# Sequence changes at a nanobody interface with a head-tail connector protein

Target, a head-tail connector protein from Bacillota: MIVSVEEMKKYLRVDFEDDDDLIEAFIGSAQRKIQDILRCDDMTEFENNNSVRVAIMFVVAFLYEHREEADHEELNLTLRAMLSNLRGVDF

Starting nanobody: QVQLVESGGGLVQPGGSLRLSCAASRSLLSMELVGWYRQAPGKERESVASHFDDGTLRYADSVKGRFTISRDNAKNTVYLQMNSLKPEDTAVYYCTTVAIDDLSYSWGQGTQVTVSS

The target may be a single domain of the full protein; head-tail connectors help join the capsid of a tailed phage to its tail. Residues are numbered sequentially along each chain shown, so nanobody numbers do not follow an antibody scheme. The structures and outcomes described here are all computed, and none has been measured.

The modelled site combines an acidic edge (Asp18, Asp19, Asp21, Glu24), a helical surface running from Leu22 through Ala25, Phe26 and Ser29 to Arg32, Lys33 and Asp36, and a nonpolar patch around Val59, Leu63 and Leu75. On the starting nanobody, CDR1 and CDR2 cover the acidic edge and the first part of the helix, while CDR3 reaches the rest. Each mutant is compared with the working design, meaning the best design so far, and a replacement is carried forward only when it is predicted to improve on that design.

## Phe52 in CDR2 and the CDR3 loop

The F52Y mutant changes a CDR2 residue that lies against the target's Asp21, Glu24 and Ala25. The replacement is predicted to be severely harmful. Phe52 packs on all of these residues, whereas Tyr52 cannot be placed with confidence. The added hydroxyl probably suits this largely nonpolar packing role poorly.

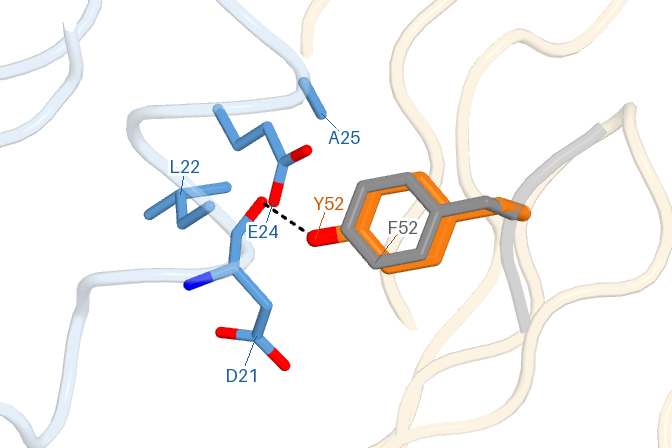
Close-up of F52Y, with the old side chain in gray, the new one in orange and target residues Asp21, Leu22, Glu24 and Ala25 in blue. Here and below, any dashes link polar atoms that lie close in one sampled model; some don't hold up in repeat predictions, and the text doesn't count them.

The D101K mutant reverses a charge in CDR3, and is predicted to be harmless, with no clear gain or loss. Asp101 makes only marginal contact with the target's Lys33. Lys101 packs on Arg32 and Lys33, forms a salt bridge with Asp36 and makes a backbone hydrogen bond to Ser29. The contacts do not explain why these additions bring no predicted benefit.

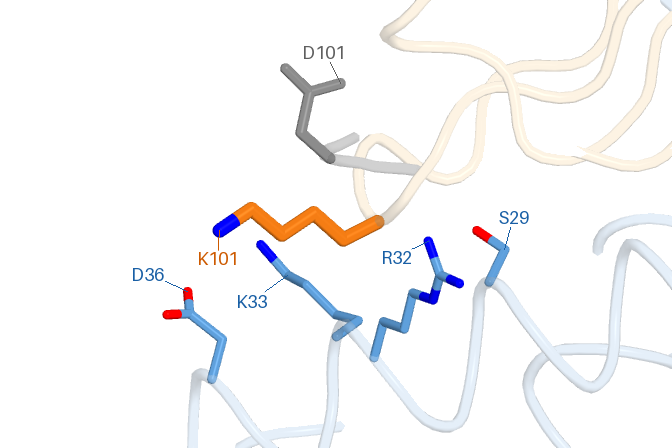
Close-up of D101K with target residues Ser29, Arg32, Lys33 and Asp36.

The Y105V mutant trims a large aromatic residue near the end of CDR3. This replacement is also predicted to be harmless. Tyr105 packs on the target's Leu22, Phe26 and Arg67; Val105 gives up Leu22 but keeps the other two. Elsewhere, the binder's Trp107 gains a hydrogen bond to the backbone of Arg67, while Leu103 loses its packing on Leu63. The retained nonpolar contact with Phe26 may be enough here.

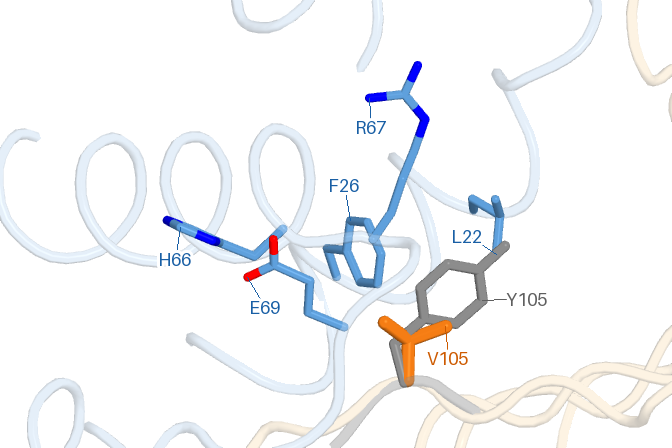
Close-up of Y105V with target residues Leu22, Phe26, His66, Arg67 and Glu69.

The F52L mutant returns to CDR2 and exchanges the aromatic ring for a smaller aliphatic side chain. It is predicted to be harmful, though less so than F52Y. As with tyrosine, the new side chain has no reliably modelled position, so the packing of Phe52 on Asp21, Glu24 and Ala25 cannot be assumed to survive. Taken with F52Y, this suggests that the site favors a ring that is also nonpolar.

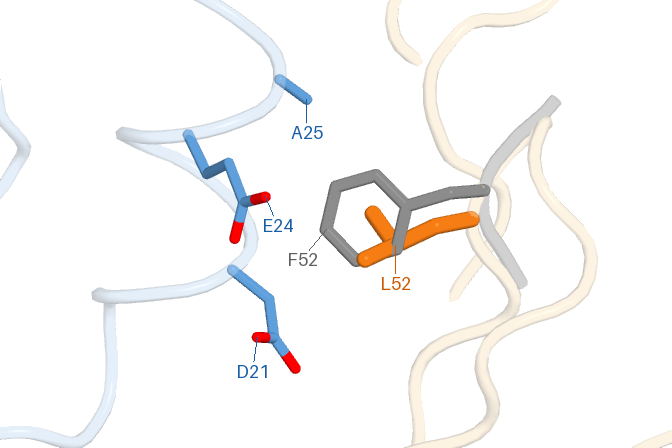
Close-up of F52L with target residues Asp21, Glu24 and Ala25.

## Position 53 and the neighboring loops

The D53S mutant removes a negative charge from CDR2, beside Phe52. The replacement is predicted to be helpful and enters the working design. Asp53 forms a salt bridge with the target's Arg32, but Ser53 has no stable contact. Glu32 in CDR1 also loses its salt bridge with Arg32 and its packing on Gly28, while Tyr37 gains packing on Leu22 and Tyr105 on Leu63. These small nonpolar gains do not clearly account for an improvement that comes despite the lost salt bridges.

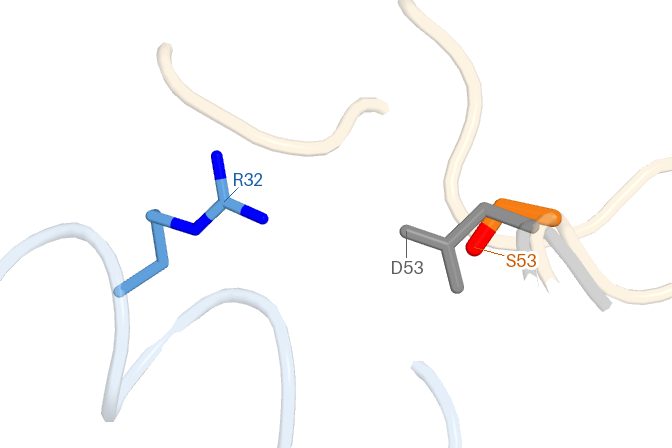
Close-up of D53S with target residue Arg32.

The S104L mutant places a larger, nonpolar side chain in CDR3, close to the target's His72. It is predicted to be harmless. Both Ser104 and Leu104 make only slight contact with His72, so the added bulk finds little to pack against. The salt bridge between the binder's Glu32 and Arg32 reappears, without a predicted benefit.

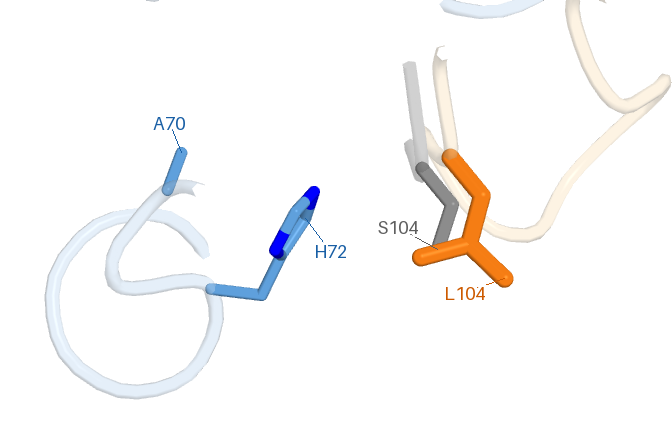
Close-up of S104L with target residues Ala70 and His72.

The L33F mutant enlarges a nonpolar CDR1 residue at the start of the target helix. Its predicted effect is neutral, making the replacement harmless. Leu33 packs on Leu22 and Ala25, and Phe33 keeps both while adding Asp21. The binder's Glu32 regains its salt bridge with Arg32 and Phe52 its packing on Ala25, but Tyr37 loses a hydrogen bond to Asp19 and its packing on Leu22. These gains and losses may roughly offset each other.

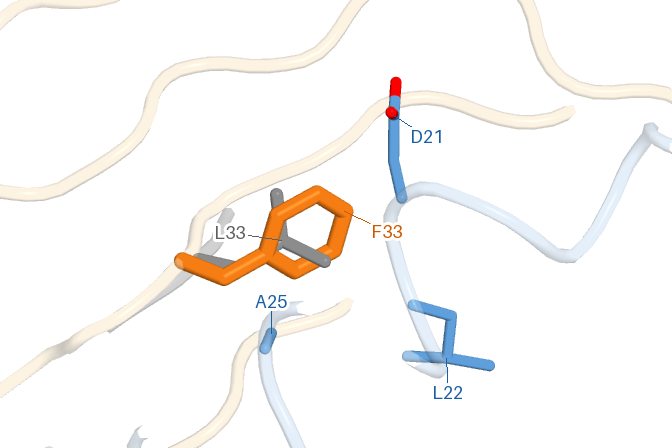
Close-up of L33F with target residues Asp21, Leu22 and Ala25.

## CDR3 along the helix

The I100W mutant puts a large aromatic side chain in the middle of CDR3. It is predicted to be helpful, and Trp100 joins Ser53 in the working design. Ile100 offers a backbone hydrogen bond to the target's Ser29; Trp100 instead packs on Ser29, Arg32 and Asp36. Around it, Glu32 and Phe52 gain packing on Gly28 and Ala25, and Asp101 gains a backbone hydrogen bond to Lys33. Leu33 loses Leu22, and Tyr37 loses its hydrogen bonds to Asp18 and Asp19. The larger surface of tryptophan probably outweighs these losses.

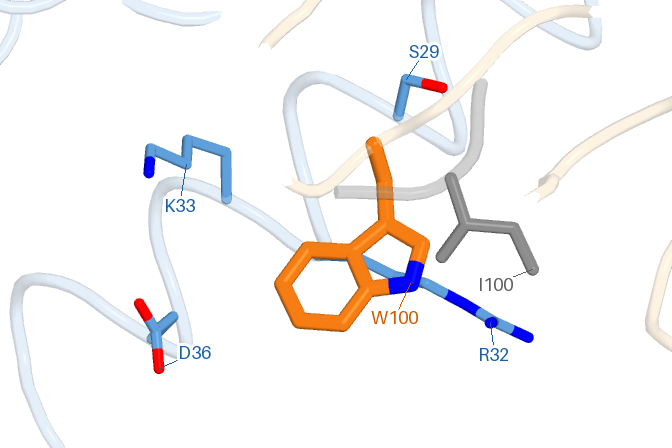
Close-up of I100W with target residues Ser29, Arg32, Lys33 and Asp36.

The Y105V mutant is now tried beside Trp100, and is again predicted to be harmless. Val105 keeps the packing on the target's Phe26 and Arg67 but not on Leu22. Tyr37, in the binder's framework, now packs on Leu22 instead, which may compensate for the smaller side chain.

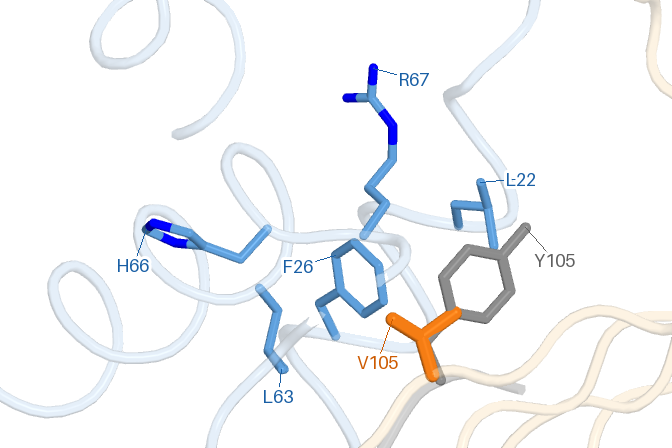
Close-up of Y105V beside Trp100, with target residues Leu22, Phe26, Leu63, His66 and Arg67.

The L103A mutant shortens a nonpolar CDR3 side chain over the target's patch. The replacement is predicted to be severely harmful. Leu103 packs on Ser29, Lys33, Val59 and Leu75 and makes a backbone hydrogen bond to His72. Ala103 packs only on Leu63, and Trp100 also loses its packing on Ser29 and Asp36. Alanine is probably too small to fill the space that leucine occupies.

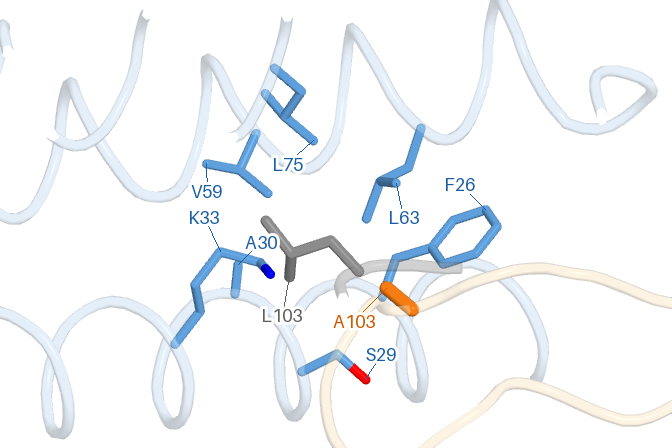
Close-up of L103A with target residues Phe26, Ser29, Ala30, Lys33, Val59, Leu63 and Leu75.

## CDR2 and CDR3 around Arg32

The S53I mutant introduces a branched, nonpolar side chain in CDR2. It is predicted to be helpful, and Ile53 is carried forward with Trp100. Ser53 has no stable contact with the target, whereas Ile53 packs on Arg32; Trp100 also gains packing on Lys33. A likely reason is that isoleucine can cover the hydrocarbon part of the arginine side chain, which serine is too small and polar to do well.

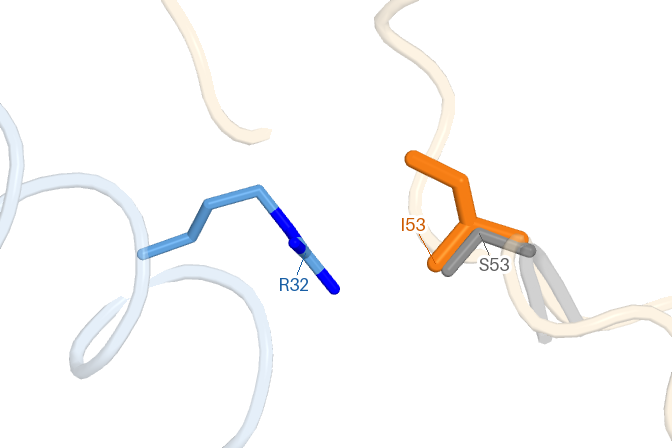
Close-up of S53I with target residue Arg32.

The W100I mutant restores the original CDR3 residue, now in the presence of Ile53. It is predicted to be harmful. Trp100 packs on Ser29, Arg32, Lys33 and Asp36, while Ile100 keeps only Ser29 and Arg32. Ile53 loses its packing on Arg32, and Asp102 its backbone hydrogen bond to Asn76. Glu32 gains packing on Arg32 and Ala99 a backbone hydrogen bond to Ser29, but these do not appear to make up for the smaller side chain.

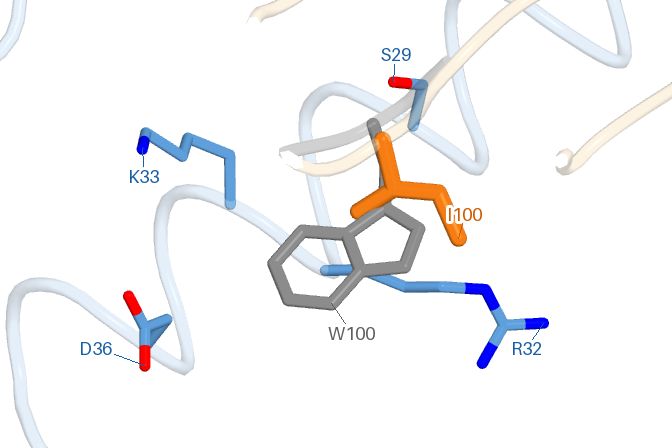
Close-up of W100I with target residues Ser29, Arg32, Lys33 and Asp36.

The Y105V mutant is tested once more, with both Ile53 and Trp100 present, and the replacement is still predicted to be harmless. Val105 now packs only on the target's Phe26, without Leu22 or Arg67. Tyr37 gains packing on Leu22 and a hydrogen bond to the backbone of Asp18, and Leu33 packs on Asp21. The contact common to every version of this replacement is Phe26, which suggests that a modest nonpolar side chain suffices.

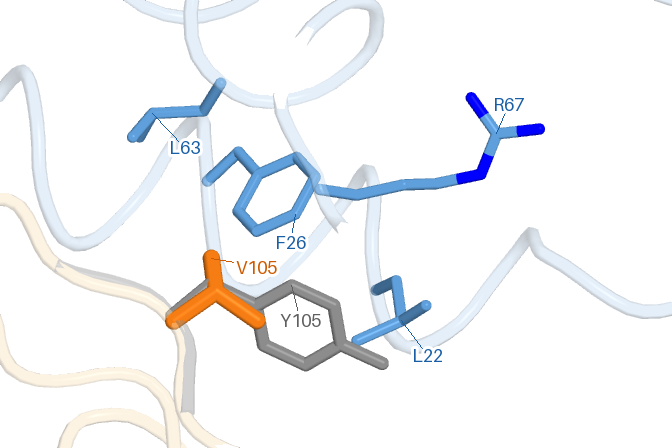
Close-up of Y105V beside Ile53 and Trp100, with target residues Leu22, Phe26, Leu63 and Arg67.

## Arg58 at the acidic edge

The R58K mutant exchanges one positively charged CDR2 side chain for another. It is predicted to be harmless. Lys58 keeps the packing on the target's Asp21 and the salt bridges with Asp21 and Glu24, as expected from its matching charge. Arg45 in the framework loses a salt bridge with Asp19, but also an unfavorable approach to the like-charged Arg67.

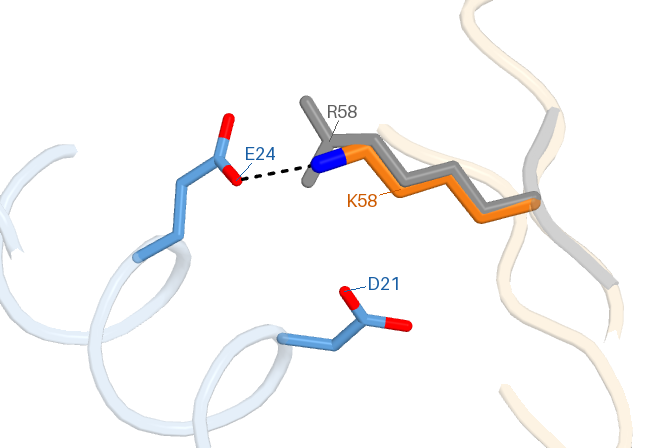
Close-up of R58K with target residues Asp21 and Glu24.

The R58H mutant makes a larger change at the same position, yet it too is predicted to be harmless. His58 packs on Asp21 and forms a hydrogen bond with it, but the salt bridges with Asp21 and Glu24 disappear, as does that between Arg45 and Asp19. Continued polar contact with Asp21 may be what allows the substitution.

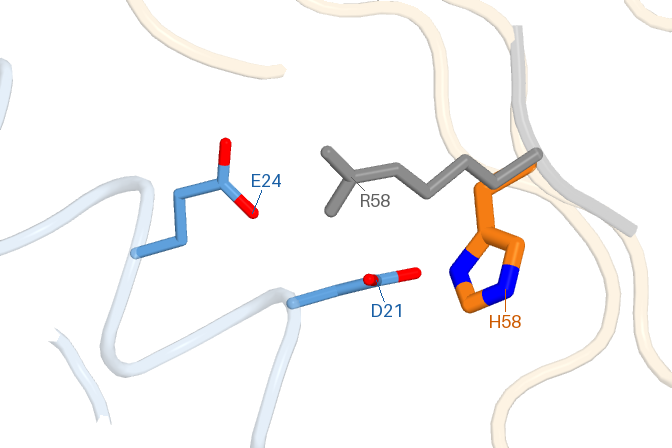
Close-up of R58H with target residues Asp21 and Glu24.

## CDR3 over the nonpolar patch

The L103F mutant places an aromatic ring where Leu103 packs on the target's Ser29, Lys33, Val59 and Leu75. The replacement is predicted to be harmless. Phe103 keeps these contacts and extends to Ala30, Leu63, Asn76 and Leu79. Arg45 loses its salt bridge with Asp19, and Asp102 its backbone hydrogen bond to Asn76. The patch evidently has room for the ring in the model, but leucine may already fill it well enough.

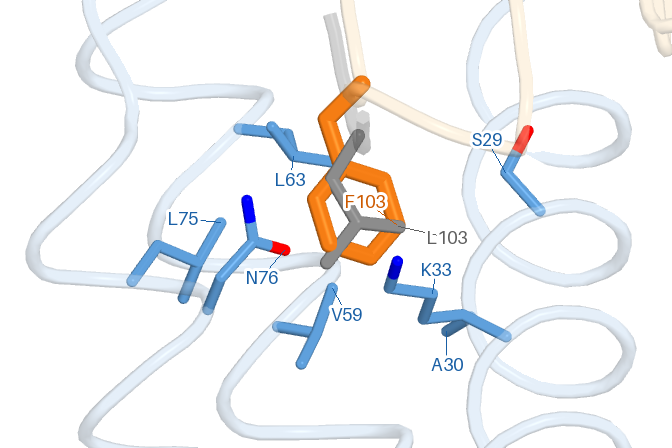
Close-up of L103F with target residues Ser29, Ala30, Lys33, Val59, Leu63, Leu75 and Asn76.

The W100D mutant substitutes a small, charged side chain for the tryptophan on the helix. It is predicted to be harmful. Asp100 packs on the target's Arg32 but loses Ser29, Lys33 and Asp36. Nearby, Glu32 loses Ser29, Phe52 loses Ala25 and Ile53 loses Arg32. Tyr37 gains contacts with Asp18 and Leu22, while Glu46 comes close to the like-charged Asp18. As with W100I, the loss of broad aromatic packing is the likeliest reason.

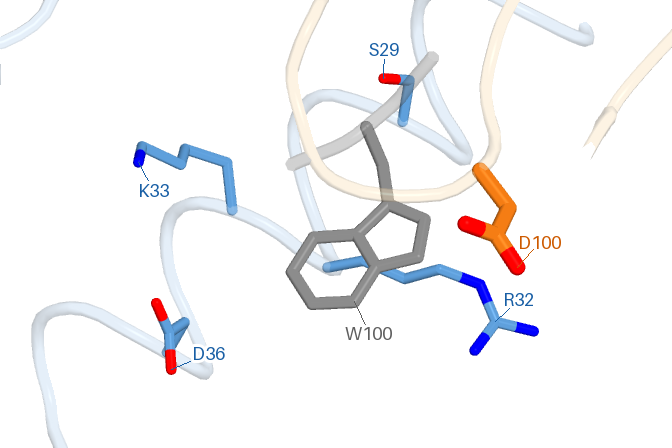
Close-up of W100D with target residues Ser29, Arg32, Lys33 and Asp36.

The D102K mutant reverses the charge of a CDR3 residue beside Leu103. It is predicted to be harmless. Asp102 makes a backbone hydrogen bond to the target's Asn76; Lys102 loses it and retains only a slight contact. This interaction therefore seems to contribute little to the predicted outcome.

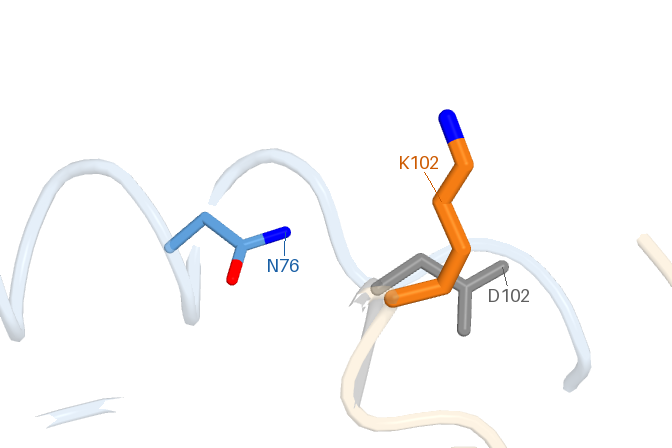
Close-up of D102K with target residue Asn76.

The L103E mutant sets a negative charge over the nonpolar patch. The replacement is predicted to be severely harmful. Glu103 still packs on Ser29 and Lys33, and gains a hydrogen bond to Ser29 and a backbone hydrogen bond to His72, but it loses Val59 and Leu75. Trp100 also loses its packing on Lys33. A charged side chain is probably a poor substitute for leucine against these nonpolar residues.

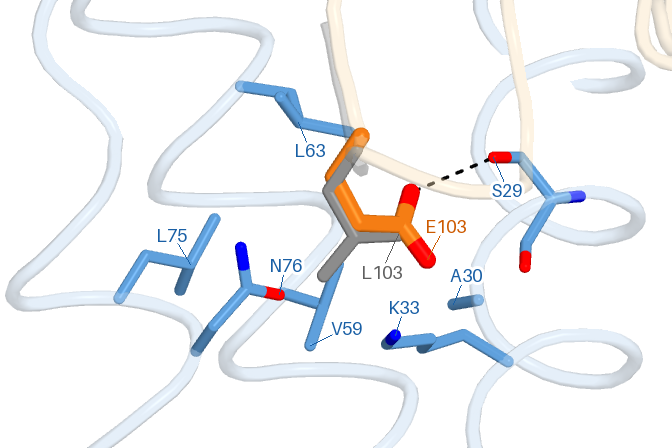
Close-up of L103E with target residues Ser29, Ala30, Lys33, Val59, Leu63, Leu75 and Asn76.

The best design overall therefore carries D53I, reached through serine, and I100W. Together these replacements are predicted to be strongly helpful relative to the starting nanobody, although confidence in the modelled interface is only moderate.

Final nanobody: QVQLVESGGGLVQPGGSLRLSCAASRSLLSMELVGWYRQAPGKERESVASHFIDGTLRYADSVKGRFTISRDNAKNTVYLQMNSLKPEDTAVYYCTTVAWDDLSYSWGQGTQVTVSS

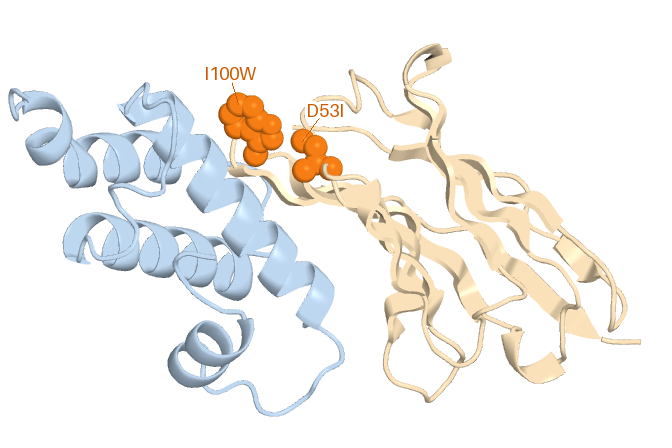
The whole final complex, with the target in pale blue, the binder in pale orange and the side chains that differ from the start as orange spheres.

## What this target wants from a binder

The predictions favor a nonpolar core with a polar edge. Position 103 needs a sizeable nonpolar side chain over Val59 and Leu75: leucine and phenylalanine serve about equally, while alanine and glutamate are to be avoided. Position 100 favors tryptophan along Ser29, Arg32, Lys33 and Asp36, with isoleucine and aspartate both predicted to be inferior. Position 52 favors phenylalanine over tyrosine or leucine beside Asp21, Glu24 and Ala25, although the poorly placed replacements leave the reason uncertain.

At position 53, isoleucine is preferred to serine, and serine to aspartate, even though aspartate can pair with Arg32. A salt bridge in the model is thus no guarantee of a better design, and D101K points the same way. Position 58 accepts arginine, lysine or histidine, all of which keep contact with Asp21; no neutral or acidic side chain without that ability is tested. Position 105 tolerates valine as well as tyrosine, provided that packing on Phe26 remains. Changes at positions 33, 101, 102 and 104 have little predicted effect, so they offer some freedom for the substitutions examined, but little evidence of a route to stronger binding.